# Substitutions in a minibinder against a PadR family regulator

The target is a PadR family transcriptional regulator from Oscillospiraceae.

Target sequence: MANGEPTKKVSVELLCLSLLQEKDMYGYEMSQEIFRRSGGLLSMAEAAIYMSMYRLVKRGVVTDRRELSGDVKSRVRVYYHLTESGMEYFQEILADYKRSAQGMQNFFAYHTEDDHERN

Starting binder sequence: GELEKAIKAMDKFMDVAEDFLEKNGYTKVSDELKKALAADLEKNGYEVSARIESQGDEEAIRYVSYKDGVAVSAIYAWFDENKDPELPPADAHD

Predicted structure:
């Protein structure tokens, strides 16, 4: 994966929490959705997802639960749920990202006054 | 029932890994660690595969346990340079 994204910690949290506001998901499911929804441009290592979720559970941003998979009775999936305080945290980091993205956009679109729309 | 049994098996898998790391003082990812912990898990009755995964400058080892050839649980051994190793549970898949 190219390194054109924000710091990995913020990027993983932002994307995963955005998915979890839609519904509860398990870690592999989130990995696949990030790849699919980005058109293949974003690929999160599963390790990054599970580590981030582990830390967010400890902070109360998400909760986890274990369920059996549908087809393999002994296989365990780890589902995550965005808590109400986690929604507040998500909104904060989303707002920070949007401000940063807008700033980058402004920077690269800047024209000096002496450029004066000459054409 | 079946869910409780699966959770207990995964918890034991994680406990064996934690005890091994604590007893042996490992502080980073290596091929030596990967093989040693996998061997210890197998000695404790698990069918295991392990692989190193990289994420930027950080590495983790994914351990997957199998029952009758089917992946049933997984954990990561992950090292934060500022903290003891962490063992997040993970979904099993092939």
């Amino acid at each position: 994966m190219a390194n054109g994204e924000p710091t990995k910690k913020v990027s993983v949290e932002l994307l995963c929490l955005s998915l979890l506001q839609e519904k509860d998901m398990y870690g592999y499911e989130m990995s696949q959705e990030i790849f699919r929804r980005s058109g293949g441009l974003l690929s999160m290592a599963e390790a990054a997802i599970y580590m981030s979720m582990y830390r967010l559970v400890k902070r109360g941003v998400v909760t986890d639960r274990r369920e059996l998979s549908g087809d393999v009775k002994s296989r365990v999936r780890v589902y995550y749920h965005l808590t109400e305080s986690g929604m507040e945290y998500f909104q904060e980091i989303l707002a920070d990202y949007k401000r940063s993205a807008q700033g980058m956009q402004n920077f690269f679109a800047y024209h000096t006054e002496d450029d004066h729309e000459r054409n | 029932g079946e869910l409780e049994k699966a959770i207990k098996a995964m918890d034991k898998f994680m406990d064996v890994a934690e005890d091994f790391l604590e007893k042996n003082g490992y502080t980073k990812v290596s091929d030596e660690l990967k093989k040693a912990l996998a061997a210890d898990l197998e000695k404790n009755g698990y069918e295991v595969s392990a692989r190193i995964e990289s994420q930027g400058d950080e590495e983790a080892i994914r351990y997957v346990s199998y029952k009758d050839g089917v992946a049933v649980s997984a954990i990561y051994a992950w090292f934060d340079e500022n903290k003891d190793p962490e063992l997040p549970p993970a979904d099993a898949h092939d």

All structures and binding outcomes described here are computed, and none has been measured.

## L3E

The predicted effect of L3E on binding is strongly negative. In the starting design, which is the first incumbent, L3 of binder helix 1 rests against target E67 and L68. The mutant cannot be placed reliably on the target, plausibly because glutamate removes a nonpolar surface and brings negative charge near E67.

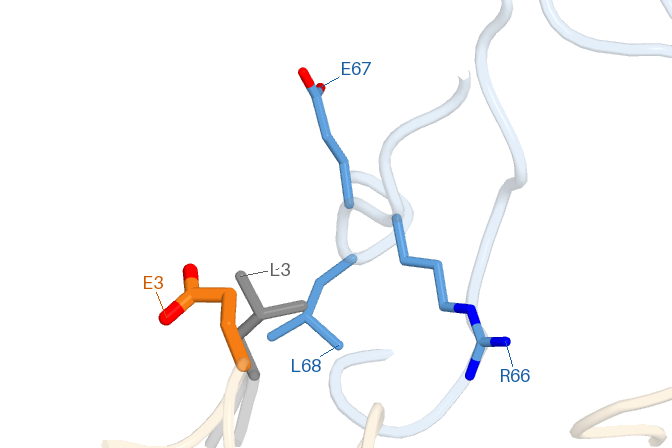
L3E superimposed on the earlier pose, with the old side chain gray, the new one orange, and target R66, E67 and L68 blue. Each close-up shows one of several predicted models, with close polar atoms joined by dashes; only those that persist from model to model count as bonds in the text.

## D11P

Given D11P, the binder is predicted to bind about as well as before, so the incumbent stays. Proline gives up the salt bridge from helix 1 to target R66, and binder L3 and I7 also lose their contacts. These losses leave the neutral outcome unexplained.

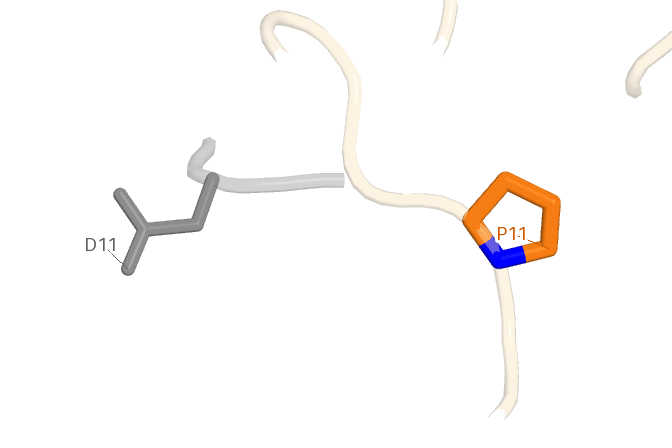
D11P, with the old binder superimposed on the new pose and no target residue near enough to draw.

## A6L

For A6L, binding is expected to fall, and the substitution is dropped. Binder A6, in helix 1, only grazes target L68, S74 and V76. Leucine finds no lasting contact, while binder V70, A71 and V72 lose interactions with the target's 72–75 segment. Its branched side chain may fit this site poorly.

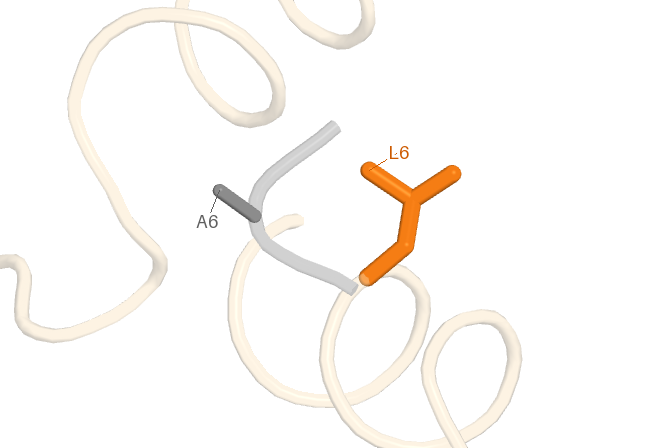
A6L, with the old binder overlaid on the new pose and no target residue within drawing range.

## W78Y

Once W78Y is in the sequence, predicted affinity is much lower. W78, in binder strand 3, lies against target M51 and R55, whereas the mutant has no dependable binding mode. A smaller, more polar aromatic ring apparently cannot replace the broad indole.

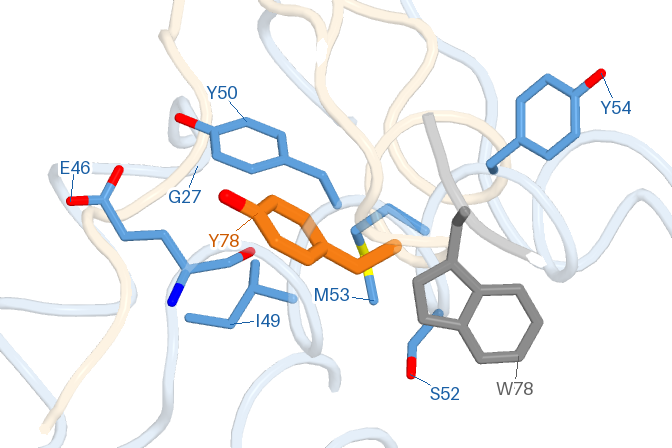
W78Y on the earlier pose, with target residues including Y50, M53 and Y54.

## E53W

The E53W mutant is predicted to bind far more loosely than the incumbent. E53, in binder strand 1, just reaches target A47, and with tryptophan the complex becomes uncertain. A light contact need not mean that there is room for a bulky ring.

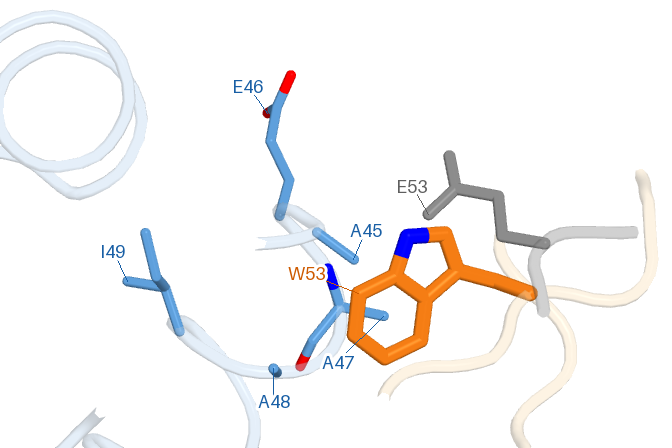
E53W on the earlier pose, beside target A45 through I49.

## D80E

As a result of D80E, much of the computed affinity is lost. D80, in binder strand 3, makes only glancing contact with target R55. Glutamate keeps the charge and adds a methylene, yet no convincing pose emerges. The original contact does not explain so large an effect.

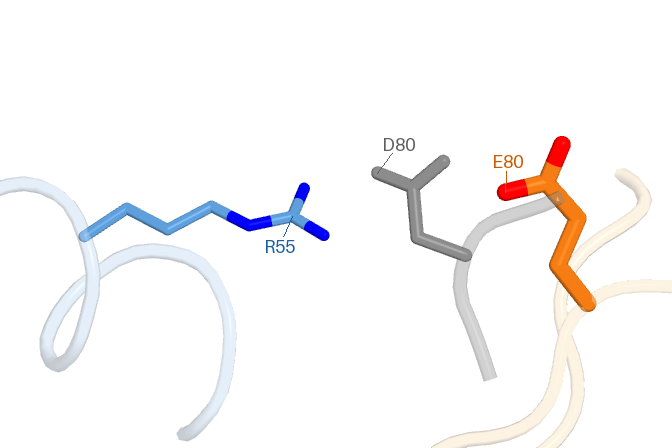
D80E on the earlier pose, beside target R55.

## E53H

The modelled effect of E53H on binding is strongly negative. The marginal contact of binder E53 with target A47 again gives way to an uncertain complex. Since histidine and tryptophan fare alike, this position may prefer a flexible or acidic side chain to a ring.

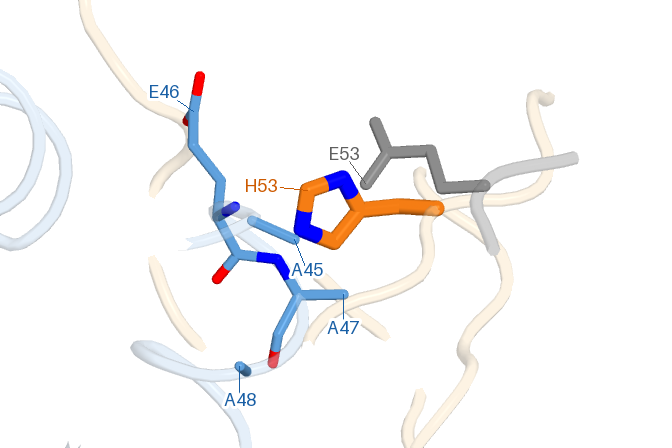
E53H on the earlier pose, with target A45 through A48.

## W78E

If the binder is given W78E, it is expected to bind far worse. Glutamate offers little to replace the indole's contact with target M51 and R55, and although it could in principle pair with R55, no reliable pose results. Together with W78Y, this suggests a need for a large nonpolar surface.

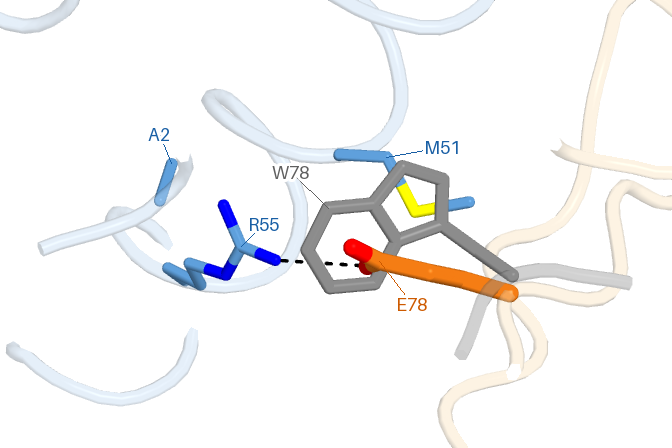
W78E with target A2, M51 and R55.

## H93E

For H93E, the model expects binding to fall sharply. H93, in the binder's C-terminal loop, sits against target Y28 and E46 and hydrogen-bonds to the latter. The mutant has no well-defined placement, probably because a second carboxylate would repel E46 and lacks a ring to set against Y28.

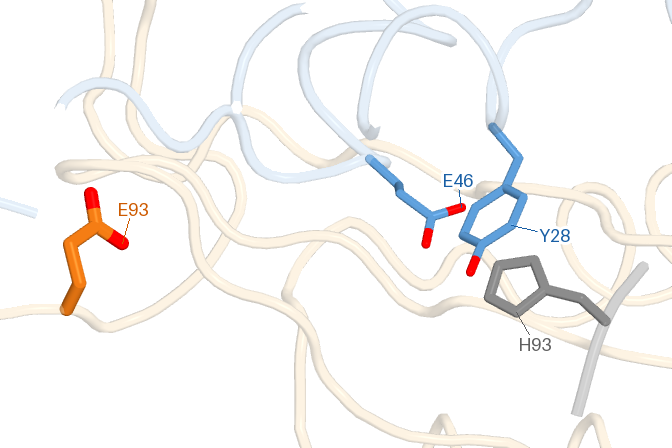
H93E on the earlier pose, with target Y28 and E46.

## D91A

With D91A in the sequence, computed affinity is much lower. Binder D91, in the same loop, contacts target Y26 and Y50 and hydrogen-bonds to Y50 and the backbone of G27, Y28 and V78. The mutant cannot be positioned with confidence. Alanine presumably gives up the side-chain hydrogen bonds and offers little in return.

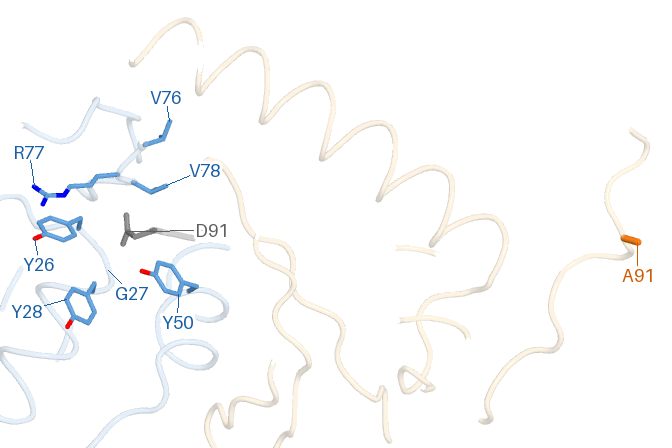
D91A on the earlier pose, with target Y26 through Y28, Y50 and V76 through V78.

## D91L

The D91L mutant is predicted to be on par with the incumbent, which is retained. Leucine trades the aspartate's polar network for packing against target R77, and binder V72 loses its contacts with target S74 and V76. Meanwhile, binder E53 and Q55 gain hydrogen bonds to the target backbone at A47 and A45, respectively, and binder E58 meets target M51. These gains may offset the losses in a way that alanine does not allow.

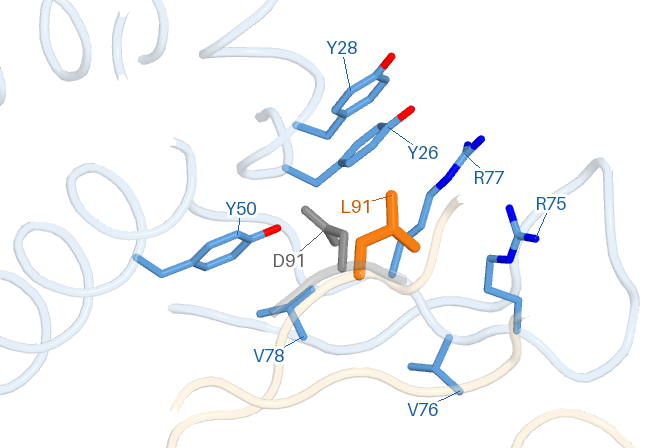
D91L with target residues including Y26, Y28, Y50 and R77.

## Y76Q

Through Y76Q, a large part of the predicted affinity is lost. Y76, in binder strand 3, leans on target A47 and Y50, while glutamine yields no trustworthy complex. A flexible amide is probably a poor substitute for a ring against this methyl and aromatic surface.

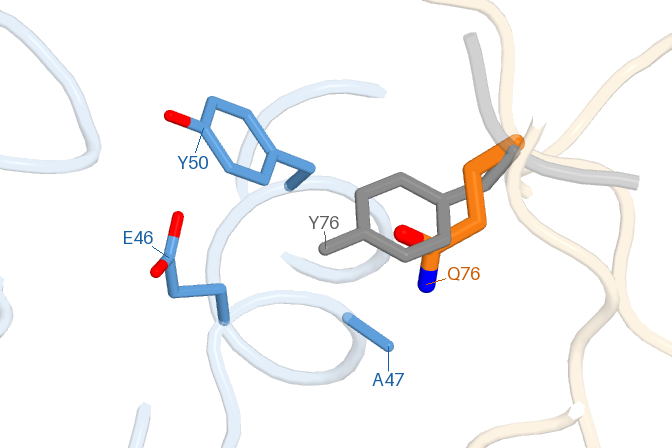
Y76Q on the earlier pose, with target E46, A47 and Y50.

## A71P

The computed effect of A71P on binding is negative. The backbone of A71, in binder strand 3, hydrogen-bonds to target R75. Proline merely brushes R75, and binder V70 parts from target V72. Its missing amide hydrogen and restricted backbone probably disturb the strand.

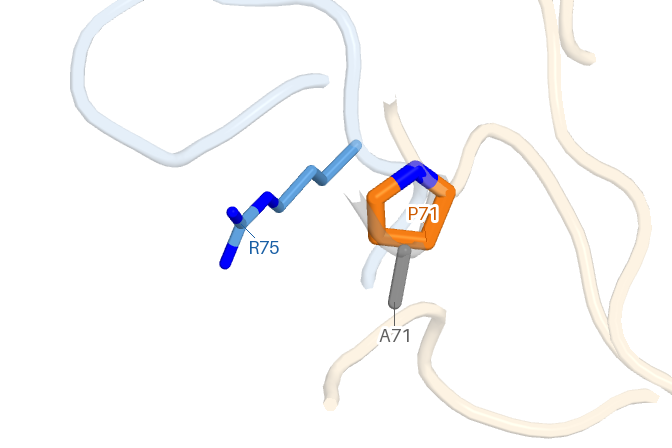
A71P beside target R75.

## A90L

A binder given A90L is predicted to bind much worse. A90, in the C-terminal loop, sets its methyl group against target Y50, and the mutant has no credible pose. Leucine may crowd Y50 and displace the loop.

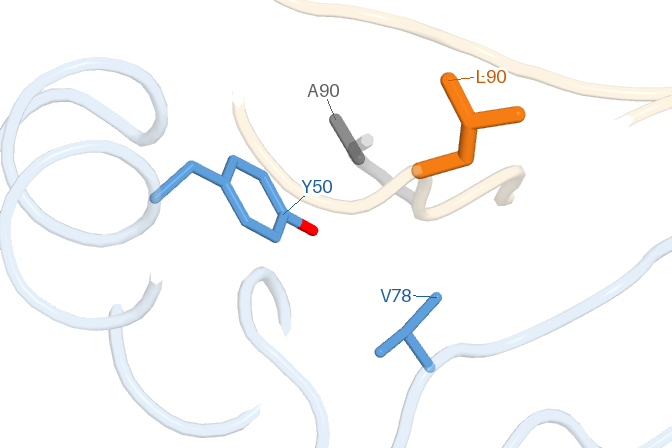
A90L with target Y50 and V78.

## Q55R

For Q55R, binding is expected to fall steeply, leaving the starting design as incumbent. Q55, in binder strand 1, touches target K8 and A48, but arginine leaves the placement unresolved. Its length, or its positive charge near K8, could be responsible.

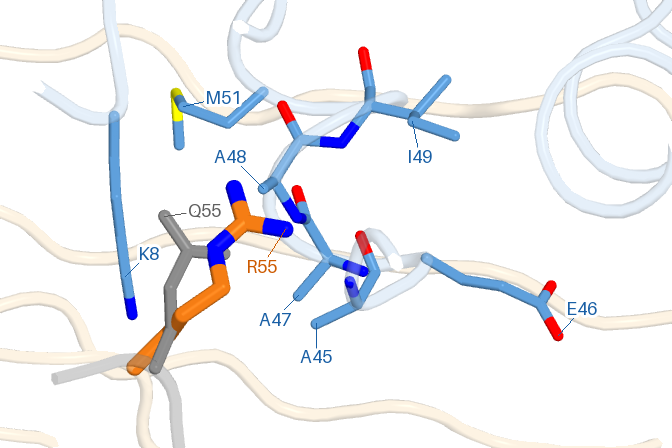
Q55R on the earlier pose, with target residues including K8, A45 and A48.

## A6M

Once A6M is in the sequence, predicted affinity is much higher, and this mutant becomes the incumbent. Methionine packs against target L68, S74 and V76, which alanine scarcely reaches. Being unbranched and flexible, it may settle where leucine cannot.

Elsewhere, binder E2 gains contact with target L68, and binder E53 and Q55 hydrogen-bond to the target backbone at A47 and A45. Packing is lost between binder V70 and target V72, and between binder D91 and target Y50.

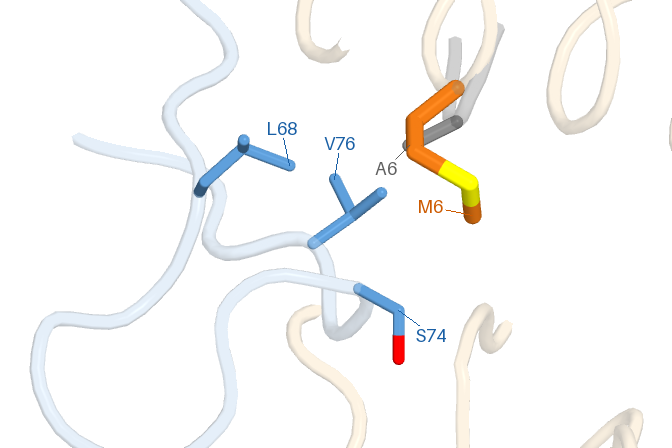
A6M with target L68, S74 and V76.

## D57T

The D57T mutant, built on A6M, is modelled as roughly equal to the incumbent and is not carried forward. Binder D57 lies in a loop and skims target K8, while threonine makes no persistent contact. The position appears peripheral.

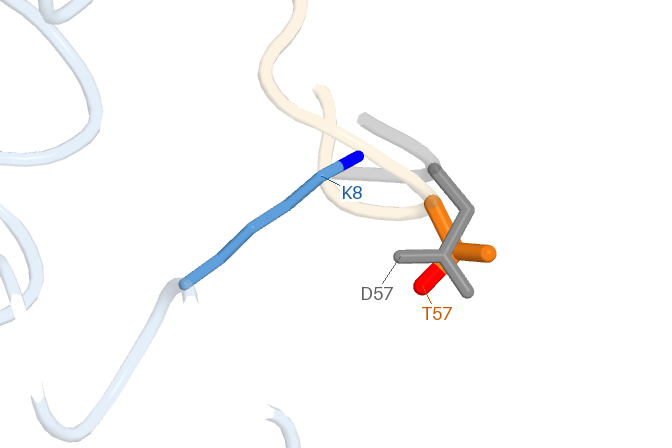
D57T beside target K8.

## P88V

As a result of P88V, predicted affinity is gained, and the substitution joins A6M in the incumbent. At this position in binder strand 4, both proline and valine lie against target Y54. The new contacts arise elsewhere: binder R62 forms a salt bridge with target E46, and binder P89 meets target R66. Releasing proline's constraint may let the strand adjust while keeping a nonpolar contact.

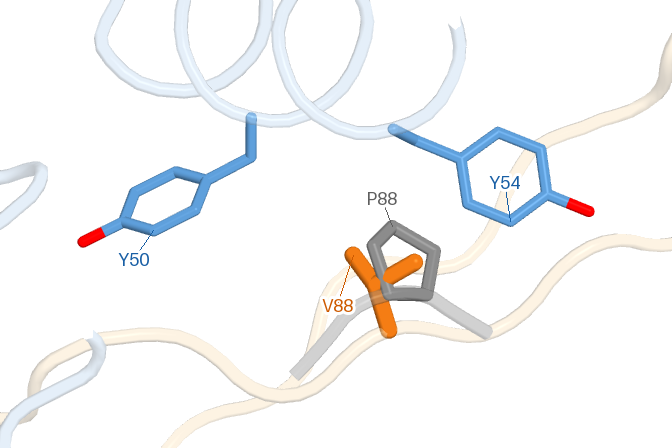
P88V with target Y50 and Y54.

## D91G

The predicted effect of D91G on binding is strongly negative, so aspartate stays. In the incumbent, D91 has the hydrogen bonds described earlier and rests against target Y26, Y28 and R77. Glycine only grazes target Y50 and V76, and binder V70, P89 and A92 lose contacts with target K73, R66 and R77, respectively. Like alanine, it seems to supply neither aspartate's polar network nor leucine's compensating bulk.

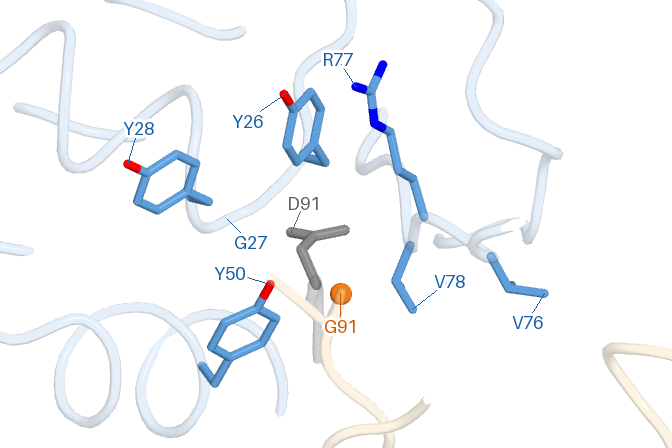
D91G with target Y26 through Y28, Y50 and V76 through V78.

## The design with A6M and P88V

The best design overall carries A6M and P88V. It is predicted to bind far better than the start, and its interface is modelled with confidence.

Final binder sequence: GELEKMIKAMDKFMDVAEDFLEKNGYTKVSDELKKALAADLEKNGYEVSARIESQGDEEAIRYVSYKDGVAVSAIYAWFDENKDPELVPADAHD

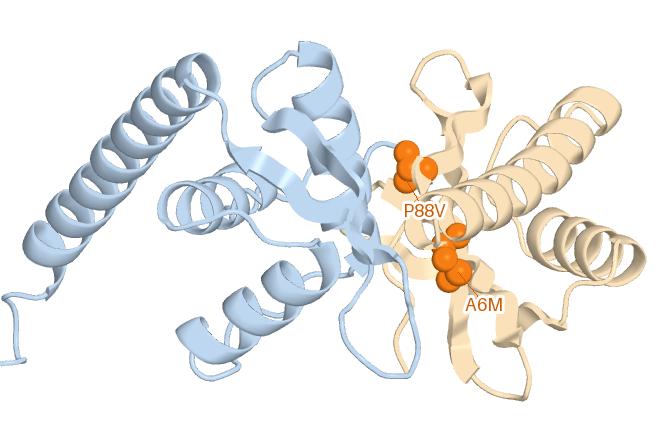
The whole final complex, with the target pale blue, the binder pale orange and the side chains that differ from the start as orange spheres.

Along binder helix 1, the predictions favor nonpolar side chains facing target L68 and its neighbors: leucine at position 3 and flexible methionine at 6. The D11 salt bridge appears dispensable. In the binder's strands, they favor tyrosine at 76 against target A47 and Y50, tryptophan at 78 against target M51 and Y54, and valine at 88 against target Y54. In its terminal loop, they favor small alanine at 90, histidine at 93 beside target E46, and aspartate at 91 to engage the target backbone, although leucine at 91 does about as well in the starting design.

The predictions disfavor glutamate at binder positions 3 and 93, where it faces target glutamates, as well as smaller replacements at 76 and 78 and very small residues at 91. They also argue against leucine at 6 or 90, rings at 53, arginine at 55, proline at 71 and even the conservative change to glutamate at 80.